# Tuning a minibinder against ferrous iron transporter B

The target was ferrous iron transporter B from Gammaproteobacteria, possibly a single domain of it.

Target sequence: MKKYSRGMASFVVMMMLSPVAAQAADGKVTFNGEVIENTCTVVNKDKTVTLPTVQRSALSSAGETAGVVPFTIDLTSCTPGADVSVYFEKDQYVSTEGRLKNTLSDGTEAENVDVELLNTRFTPINLAESPAVAADGTIARPDVIPVAVAEQDGSASLPFYARYYATDAATAGKVATYVNFTVVYP

Starting binder sequence: MLELIKELAEVLNDGSEAKEIEKDGYTYRVLPYLDEDGKPIMIFAVIIRTDDKGRIAEPEILAFPLNQ

Co-folded model of the target and the binder:
């Protein structure tokens, strides 16, 4: 008599199985990004660039420029051989034309004058434009040109220019402005 | 060096805000620094270098007083 051939252990089987309903989505949003080592240090995070004193007559009508000076943003401890750039951040003192407005409003200020930033090719940087997002997800301003990190010591120096820009006939007075930036690896 | 400085200063004699020259495999952007009367009292020479991959590398800013 072999009633025992049914294998009662088979009834243990189904308690752990639940159907997983597959759901078709209505759409997909893909998020891409990267977490990197923080390998660059900004030299003089609060750098001051002093524009020359200019006469009002040099800024007497809209579109006139004067007082151009070069400056650099200097970096250390970057990854040797990488490309590095900066992203200039837009805030309340970025004009709709992409220049830096005078922040002074204490009665000492020059009026009708902005500070204009230029890239390495001496081309104005439009700070009001949104950053470009490439197909690979990198974020850059198209008008800021990357530099190579030095192979030997991990240093980098990004050259820029600043000048006065007349939005109309400028008035005599002081000019002070700023721009914040973040180091990026394109 | 002195000869280069004189050449760079001459580039700005036409009143330009900036000029680019190429010399000895380097690109220089030359800019005047003006006094309050609009007279140049110094020049900047921004040296742009490129590496073997065509990237901007090791830029340098030099400043030279002028005697007017």
């Amino acid at each position: 008599m072999k009633k025992y051939s049914r294998g009662m252990a088979s009834f243990v089987v189904m308690m752990m199985l639940s159907p997983v309903a597959a759901q078709a989505a209505d759409g997909k949003v893909t998020f891409n990004g990267e977490v990197i080592e923080n390998t660059c240090t900004v030299v003089n995070k609060d750098k001051t660039v002093t524009l020359p004193t200019v006469q009002r007559s040099a800024l007497s009508s809209a579109g006139e420029t004067a007082g151009v000076v070069p400056f650099t943003i200097d970096l250390t401890s970057c990854t040797p051989g990488a490309d590095v750039s900066v992203y200039f951040e837009k805030d309340q003192y970025v004009s709709t034309e992409g220049r830096l407005k005078n922040t002074l409003s204490d009665g000492t200020e020059a009026e009708n004058v902005d500070v204009e930033l230029l890239n390495t090719r001496f081309t104005p940087i439009n700070l009001a434009e949104s950053p470009a997002v490439a197909a690979d997800g990198t974020i850059a301003r198209p008008d800021v040109i990357p530099v190579a990190v030095a192979e030997q010591d991990g240093s980098a120096s990004l050259p820029f220019y600043a000048r006065y820009y007349a939005t109309d006939a400028a008035t005599a007075g002081k000019v002070a402005t700023y721009v914040n930036f973040t180091v990026v690896y394109p | 060096m002195l000869e280069l400085i004189k050449e760079l200063a001459e580039v700005l004699n036409d009143g330009s805000e900036a000029k680019e020259i190429e010399k000895d495999g380097y690109t220089y952007r030359v800019l005047p620094y003006l006094d309050e009367d609009g007279k140049p009292i110094m020049i900047f020479a921004v040296i742009i270098r490129t590496d073997d991959k065509g990237r901007i590398a090791e830029p340098e800013i030099l400043a030279f007083p002028l005697n007017q």

All structures and binding effects described here came from computer prediction, not laboratory measurement.

## 1. Position 55

The first substitution was arginine 55 to isoleucine. In the binder's fourth strand, Arg55 formed a salt bridge with target Asp83, hydrogen-bonded to the Gly81 backbone and lay against Ala148.

The variant was expected to bind less well than the starting design, which remained the reference for comparison. It had no reliable placement on the target, plausibly because isoleucine offers neither a charge nor a side-chain hydrogen bond.

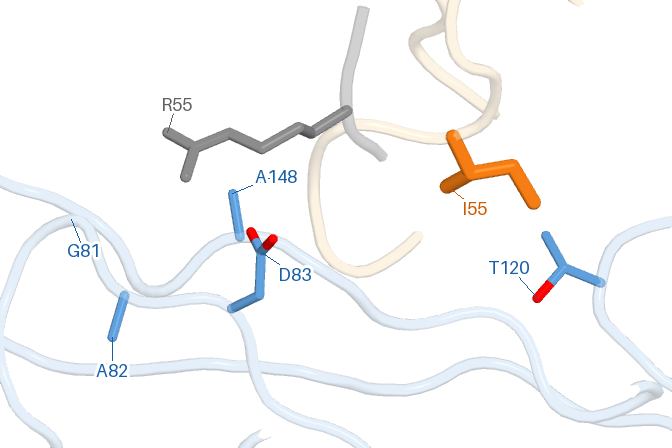
Arginine 55 to isoleucine, overlaid on the reference pose near target Gly81, Asp83 and Ala148, with the old side chain gray, the new one orange and target residues blue. Here and below, any dashes link polar atoms that lie close in one sampled model; some don't hold up in repeat predictions, and the text doesn't count them.

## 2. Position 61

Isoleucine 61 to tryptophan altered a fourth-strand residue resting on target Pro70, Phe71 and Thr72.

Predicted affinity decreased, and the substitution was dropped. The binding mode became uncertain; the broad indole ring may have been too bulky here.

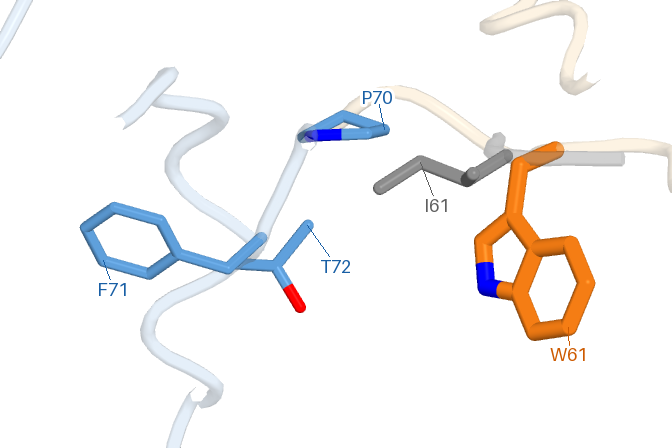
Isoleucine 61 to tryptophan, overlaid on the reference pose beside target Pro70, Phe71 and Thr72.

## 3. Position 17

Glutamate 17 to phenylalanine changed a binder loop. Glu17 paired with target Arg163, hydrogen-bonded to Thr65 and touched Val68 and Phe122.

The computed effect was detrimental, so glutamate stayed. No dependable complex emerged. Phenylalanine might suit the nonpolar neighbors, but it could replace neither polar interaction.

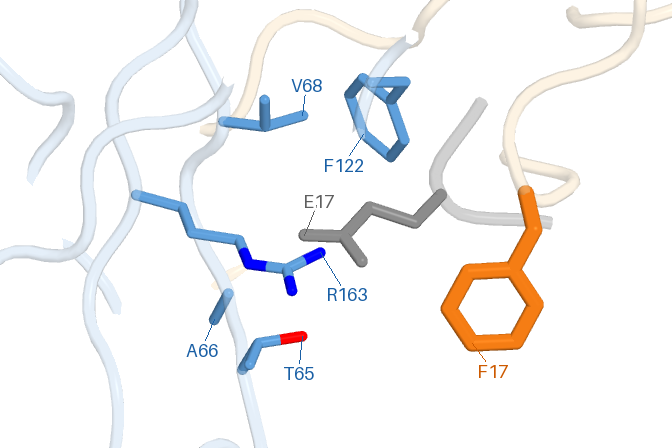
Glutamate 17 to phenylalanine, overlaid on the reference pose among target Thr65, Val68, Phe122 and Arg163.

## 4. Positions 45 and 46

This variant combined alanine 45 to valine with valine 46 to asparagine in the third strand. Ala45 had no stable target contact, while Val46 sat against target Pro70 and Tyr161.

The pair seemed to hurt predicted binding and was discarded. Docking was unresolved. A polar amide may fit poorly against those rings, though neither substitution was tested alone.

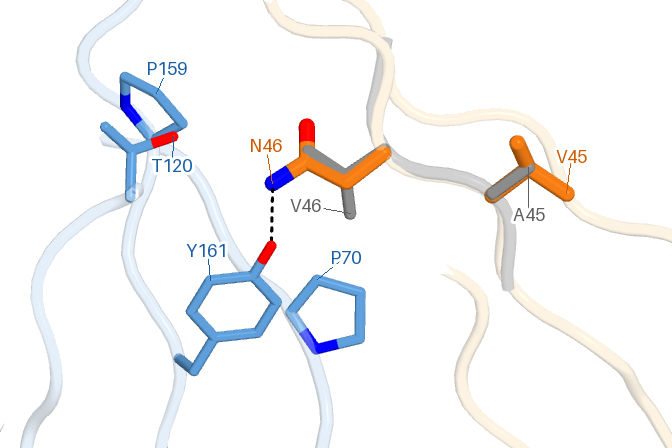
Alanine 45 to valine and valine 46 to asparagine, near target Pro70 and Tyr161.

## 5. Position 51

Aspartate 51 to methionine replaced a third-strand residue that only grazed target Ala148.

The variant was expected to fall short of the reference and was set aside. Its position on the target was uncertain, a result that so faint a contact did not explain.

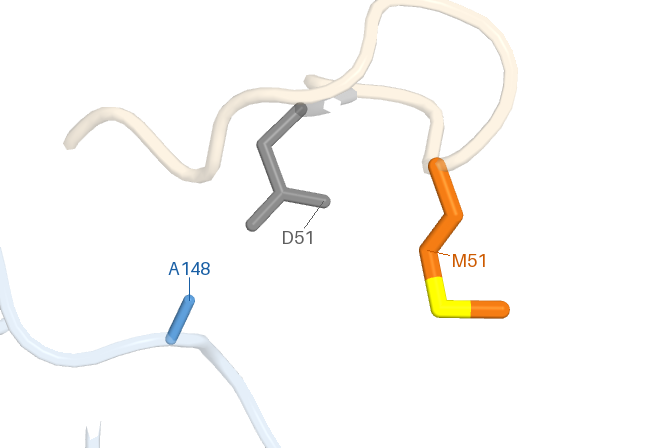
Aspartate 51 to methionine, overlaid on the reference pose near target Ala148.

## 6. Position 61

Isoleucine 61 to threonine revisited the binder's contact with target Pro70, Phe71 and Thr72.

Modelled affinity fell, so isoleucine remained. No clear pose was found. Threonine keeps the branched shape but is smaller and more polar; together with the tryptophan result, this suggested a preference for a medium-sized hydrophobic residue.

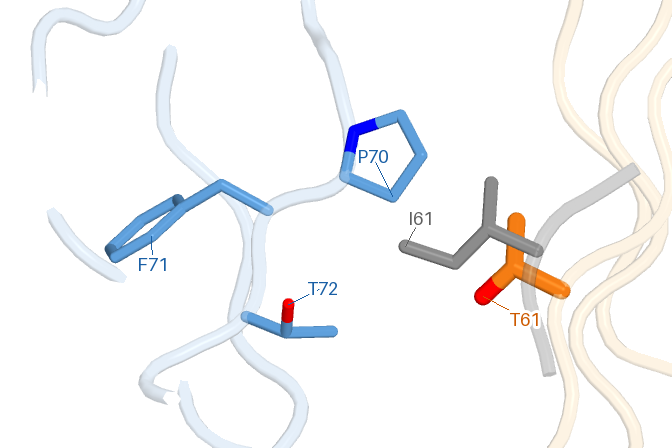
Isoleucine 61 to threonine, beside target Pro70, Phe71 and Thr72.

## 7. Positions 56 and 59

Isoleucine 56 to threonine accompanied proline 59 to phenylalanine in the fourth strand. Ile56 nestled against target Thr120, Ile145 and Val147 and shared a backbone hydrogen bond with Ala148. Pro59 contacted target Ser157 and Pro159.

The predicted effect was unfavorable, and neither was kept. The complex was poorly defined, perhaps through lost hydrophobic surface at 56, crowding at 59, or both.

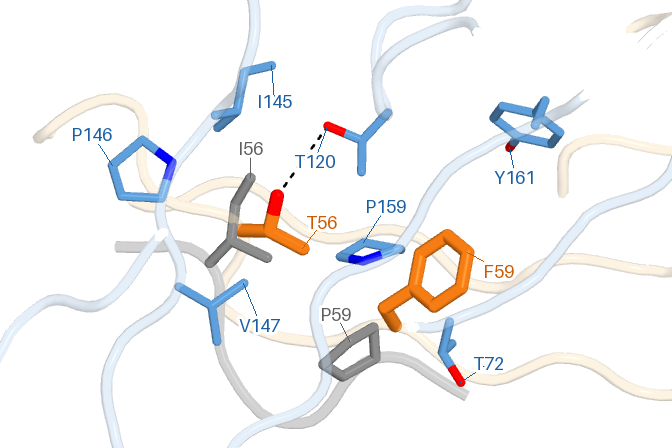
Isoleucine 56 to threonine and proline 59 to phenylalanine, near target Thr120, Ile145, Val147 and Pro159.

## 8. Position 56

Isoleucine 56 to tyrosine was tried alone, at the contact with target Thr120, Ile145 and Val147.

The change appeared to weaken computed binding and was rejected. The variant lacked a trustworthy pose. A long aromatic side chain may have fitted this patch badly, possibly disturbing the backbone bond to Ala148.

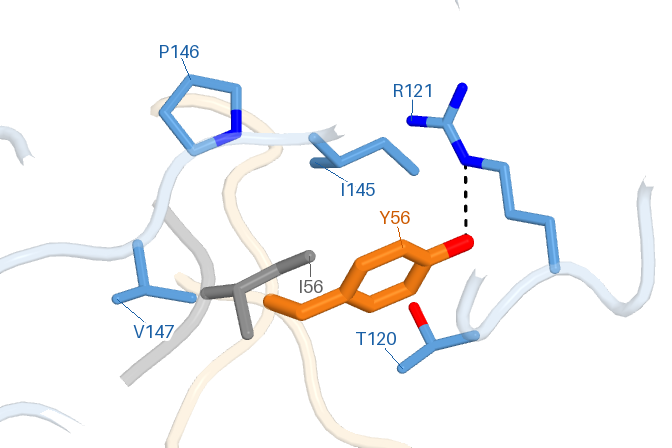
Isoleucine 56 to tyrosine, beside target Thr120, Ile145 and Val147.

## 9. Positions 33 and 55

Tyrosine 33 to leucine was paired with arginine 55 to tyrosine. Tyr33, in the second strand, covered target Pro52 and Val69; Arg55 engaged target Gly81, Asp83 and Ala148.

The variant was expected to trail the reference, which stood. It could not be placed with confidence. Losing the salt bridge may have sufficed, so leucine's effect remained unknown.

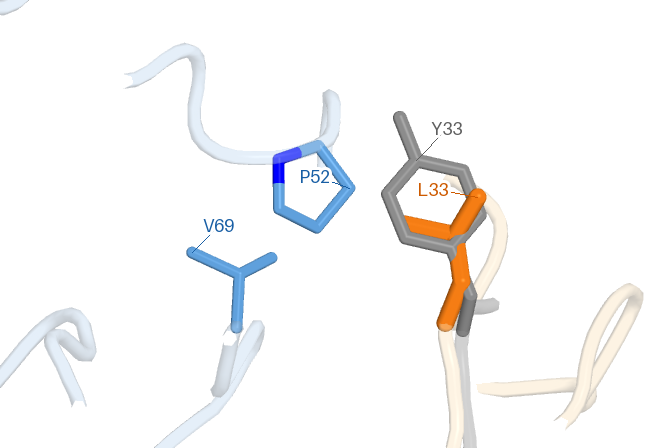
Tyrosine 33 to leucine, overlaid on the reference pose beside target Pro52 and Val69.

## 10. Position 50

Threonine 50 to glutamate changed a third-strand residue with no lasting target contact.

Predicted affinity increased greatly, and this variant became the reference. Glu50 formed a salt bridge with target Arg121. Elsewhere, binder Ile48 met target Thr120, Arg55 added packing against Asp83, and Ile56 gained a backbone hydrogen bond with Pro146. The longer, acidic side chain probably reached a charge that threonine could not use, helping seat its neighbors.

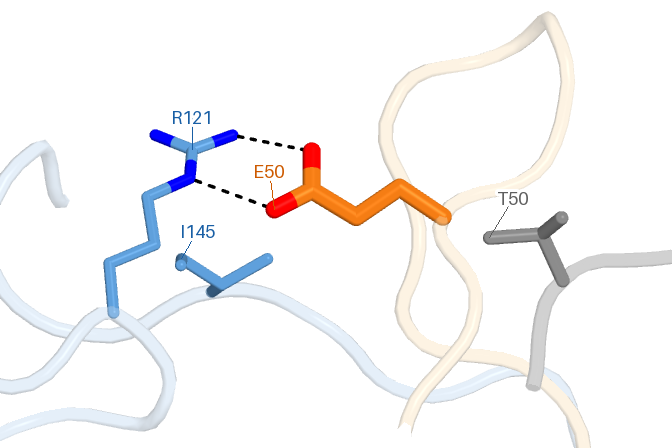
Threonine 50 to glutamate, near target Arg121 and Ile145.

## 11. Position 55

Arginine 55 to isoleucine was repeated with Glu50 present. Arg55 still bonded to target Gly81 and Asp83 and touched Ala148.

The computed effect was strongly detrimental, so arginine stayed. No convincing pose remained; the new salt bridge apparently could not substitute for Arg55's interactions.

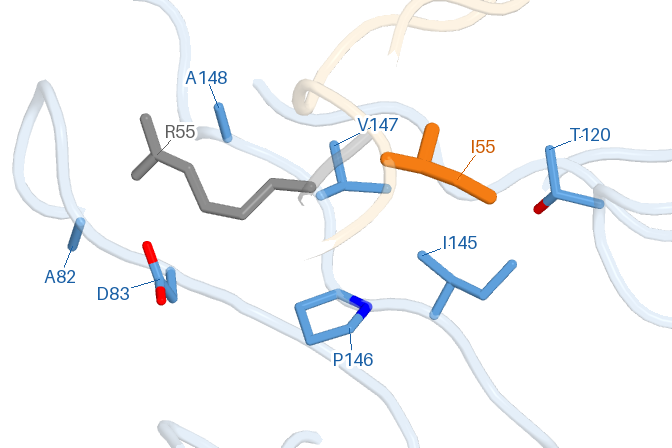
Arginine 55 to isoleucine, overlaid on the reference pose near target Asp83 and Ala148.

## 12. Position 59

Proline 59 to glycine removed the ring resting on target Ser157 and Pro159.

The change seemed to hurt predicted binding badly and was abandoned. Docking became unreliable. With no side chain, glycine may have surrendered the contact and left the fourth strand too flexible.

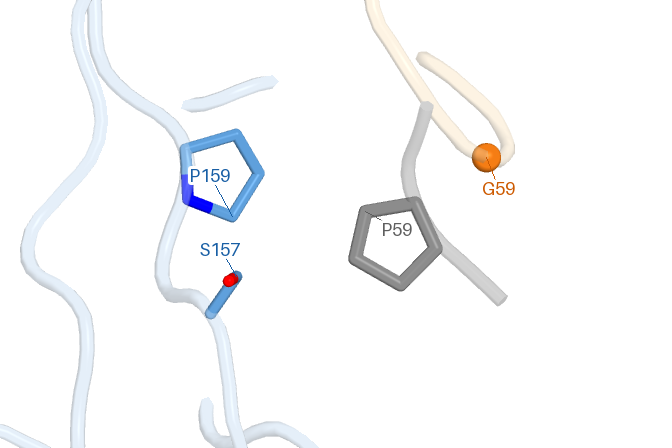
Proline 59 to glycine, beside target Ser157 and Pro159.

## 13. Positions 46 and 55

Valine 46 to histidine came with arginine 55 to lysine. Val46 contacted target Pro70 and Tyr161, and Arg55 held target Gly81, Asp83 and Ala148.

The variant was expected to fall far below the reference and was not kept. Its binding mode was undetermined. Lysine preserves the charge but lacks arginine's flat, forked bonding group, while histidine is larger and more polar than valine. Either could have been responsible.

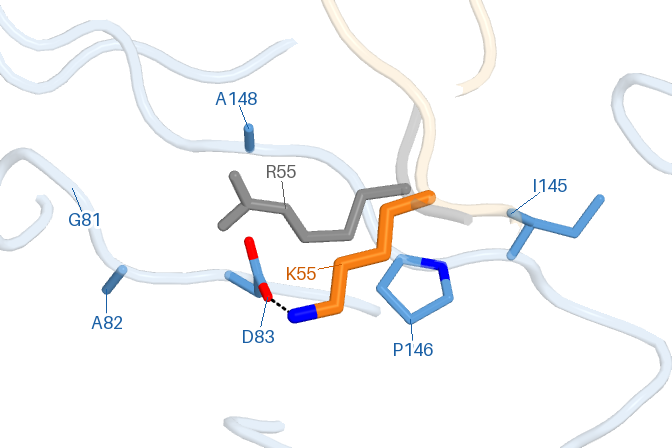
Arginine 55 to lysine, near target Gly81, Asp83 and Ala148.

## 14. Position 59

Proline 59 to serine returned to the contact with target Ser157 and Pro159.

Modelled affinity rose, making this the reference. Ser59 only brushed those residues, but binder Ile48 and Ile56 now reached target Pro159. Meanwhile, Arg55 lost its hydrogen bond to target Gly81, and Ile61 lost contact with Thr72. A small side chain may have let the strands resettle without the looseness of glycine.

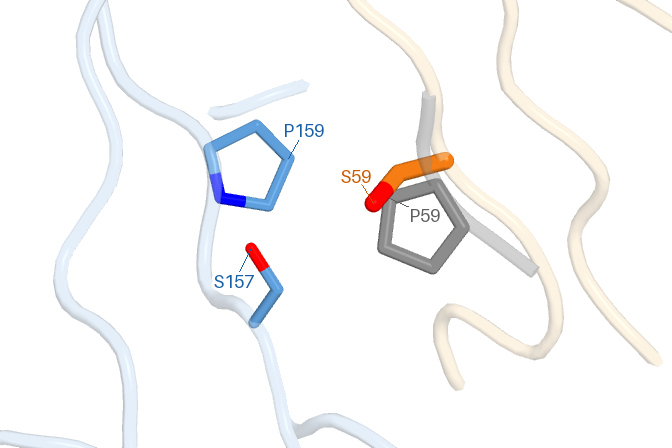
Proline 59 to serine, beside target Ser157 and Pro159.

## 15. Positions 19 and 44

Lysine 19 to arginine was combined with phenylalanine 44 to histidine. Lys19, in the first strand, had no persistent target contact; Phe44, in the third, leaned on target Pro70.

The predicted effect was beneficial, and both entered the reference. His44 kept a ring against Pro70, and Arg19 found no steady partner. These contacts did not explain the gain, and neither substitution could be credited alone.

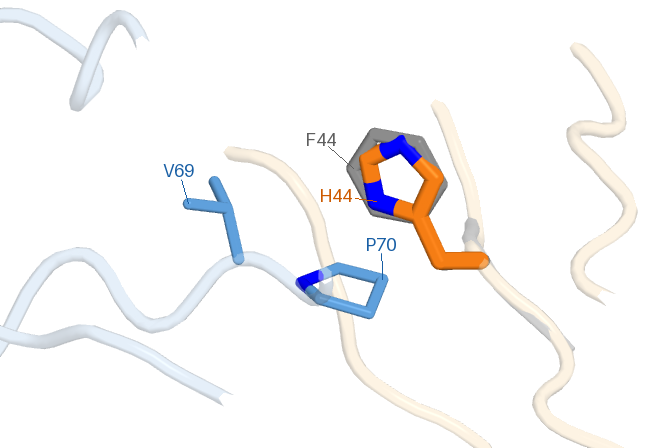
Phenylalanine 44 to histidine, beside target Val69 and Pro70.

## 16. Position 55

Arginine 55 to isoleucine was tested in this background, where Arg55 retained its salt bridge with target Asp83 and packed against Asp83 and Ala148.

The change appeared to damage computed binding severely, so the reference held. The pose was again uncertain. Because the Gly81 bond was already absent, this pointed to the Asp83 pairing as arginine's likely main contribution.

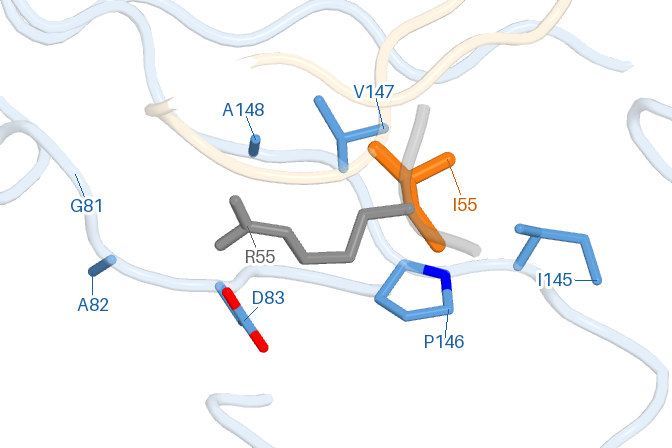
Arginine 55 to isoleucine, overlaid on the reference pose near target Gly81, Asp83 and Ala148.

## 17. Positions 21 and 50

Isoleucine 21 to phenylalanine accompanied glutamate 50 to threonine. Ile21, in the first strand, made no regular target contact, whereas Glu50 paired with target Arg121.

The variant was expected to bind less well than the reference and was dropped. Neither new residue engaged the target steadily; binder Glu17 also lost contact with target Val68, and Leu31 with Pro70. The missing salt bridge was the likely cause, given variant 10, though Phe21 may have contributed.

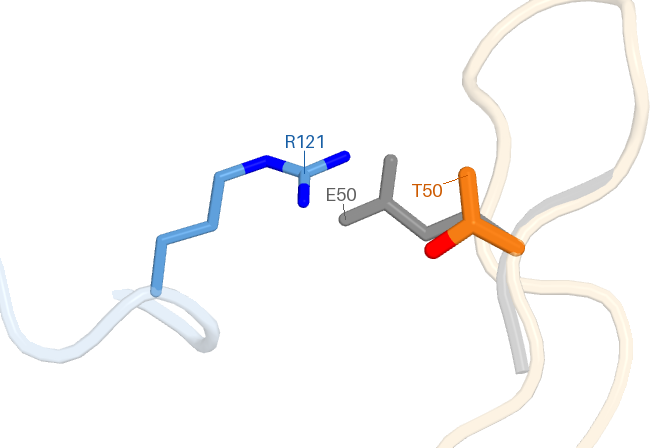
Glutamate 50 to threonine, near target Arg121.

## 18. Position 21

Isoleucine 21 to alanine shortened a side chain with no consistent target partner.

Predicted affinity stayed about the same, and the reference was retained. Ala21 likewise made no stable contact, suggesting that this position contributed little to the interface.

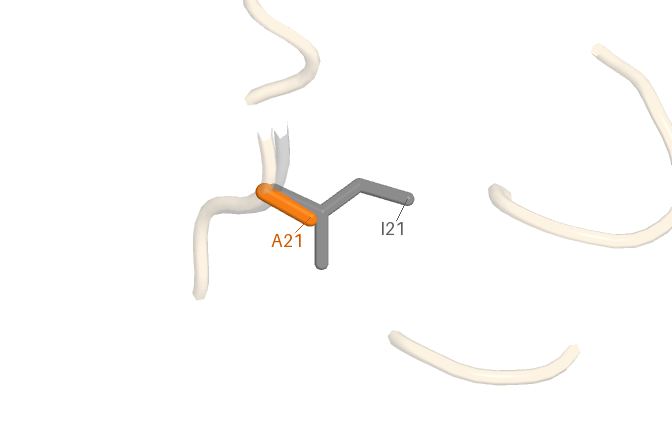
Isoleucine 21 to alanine, with no target residue close enough to draw.

## The resulting design

Variant 15 was the best overall, with a confidently modelled interface and far better predicted binding than the start. It carried lysine 19 to arginine, phenylalanine 44 to histidine, threonine 50 to glutamate and proline 59 to serine.

Final binder sequence: MLELIKELAEVLNDGSEAREIEKDGYTYRVLPYLDEDGKPIMIHAVIIREDDKGRIAESEILAFPLNQ

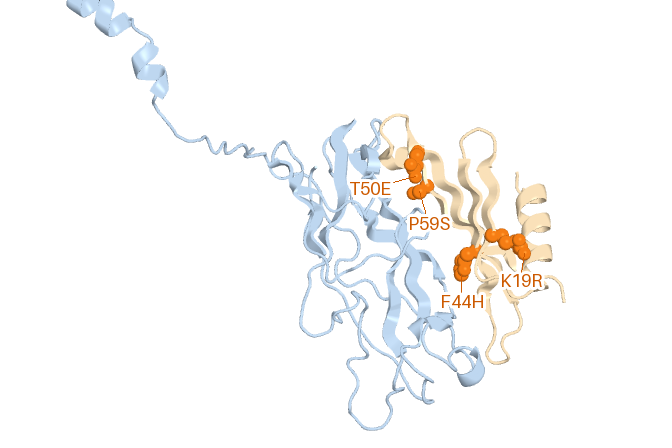
The final complex, with the target pale blue, the binder pale orange and the substituted side chains as orange spheres.

## What the predictions favored

The predictions favored complementary charges: binder Glu17 with target Arg163, Glu50 with Arg121, and Arg55 with Asp83. They also favored compact hydrophobic side chains, with binder Val46 on target Pro70 and Tyr161, Ile56 on Thr120, Ile145 and Val147, and Ile61 on Pro70 and Phe71. Position 59 did best with a small serine near target Pro159, and position 44 accepted histidine against Pro70.

Binder Arg29 and Leu31, against target Phe122 and Tyr161, and Ile48, against Thr120 and Pro159, also carried the modelled interface but were never varied. Tyr33 was never varied alone.

The predictions argued against removing those charges, putting large aromatics at 56 or 61, or using threonine at 61, glycine at 59 or methionine at 51. Polar residues at 46 also fared poorly, though they were tested only alongside other substitutions.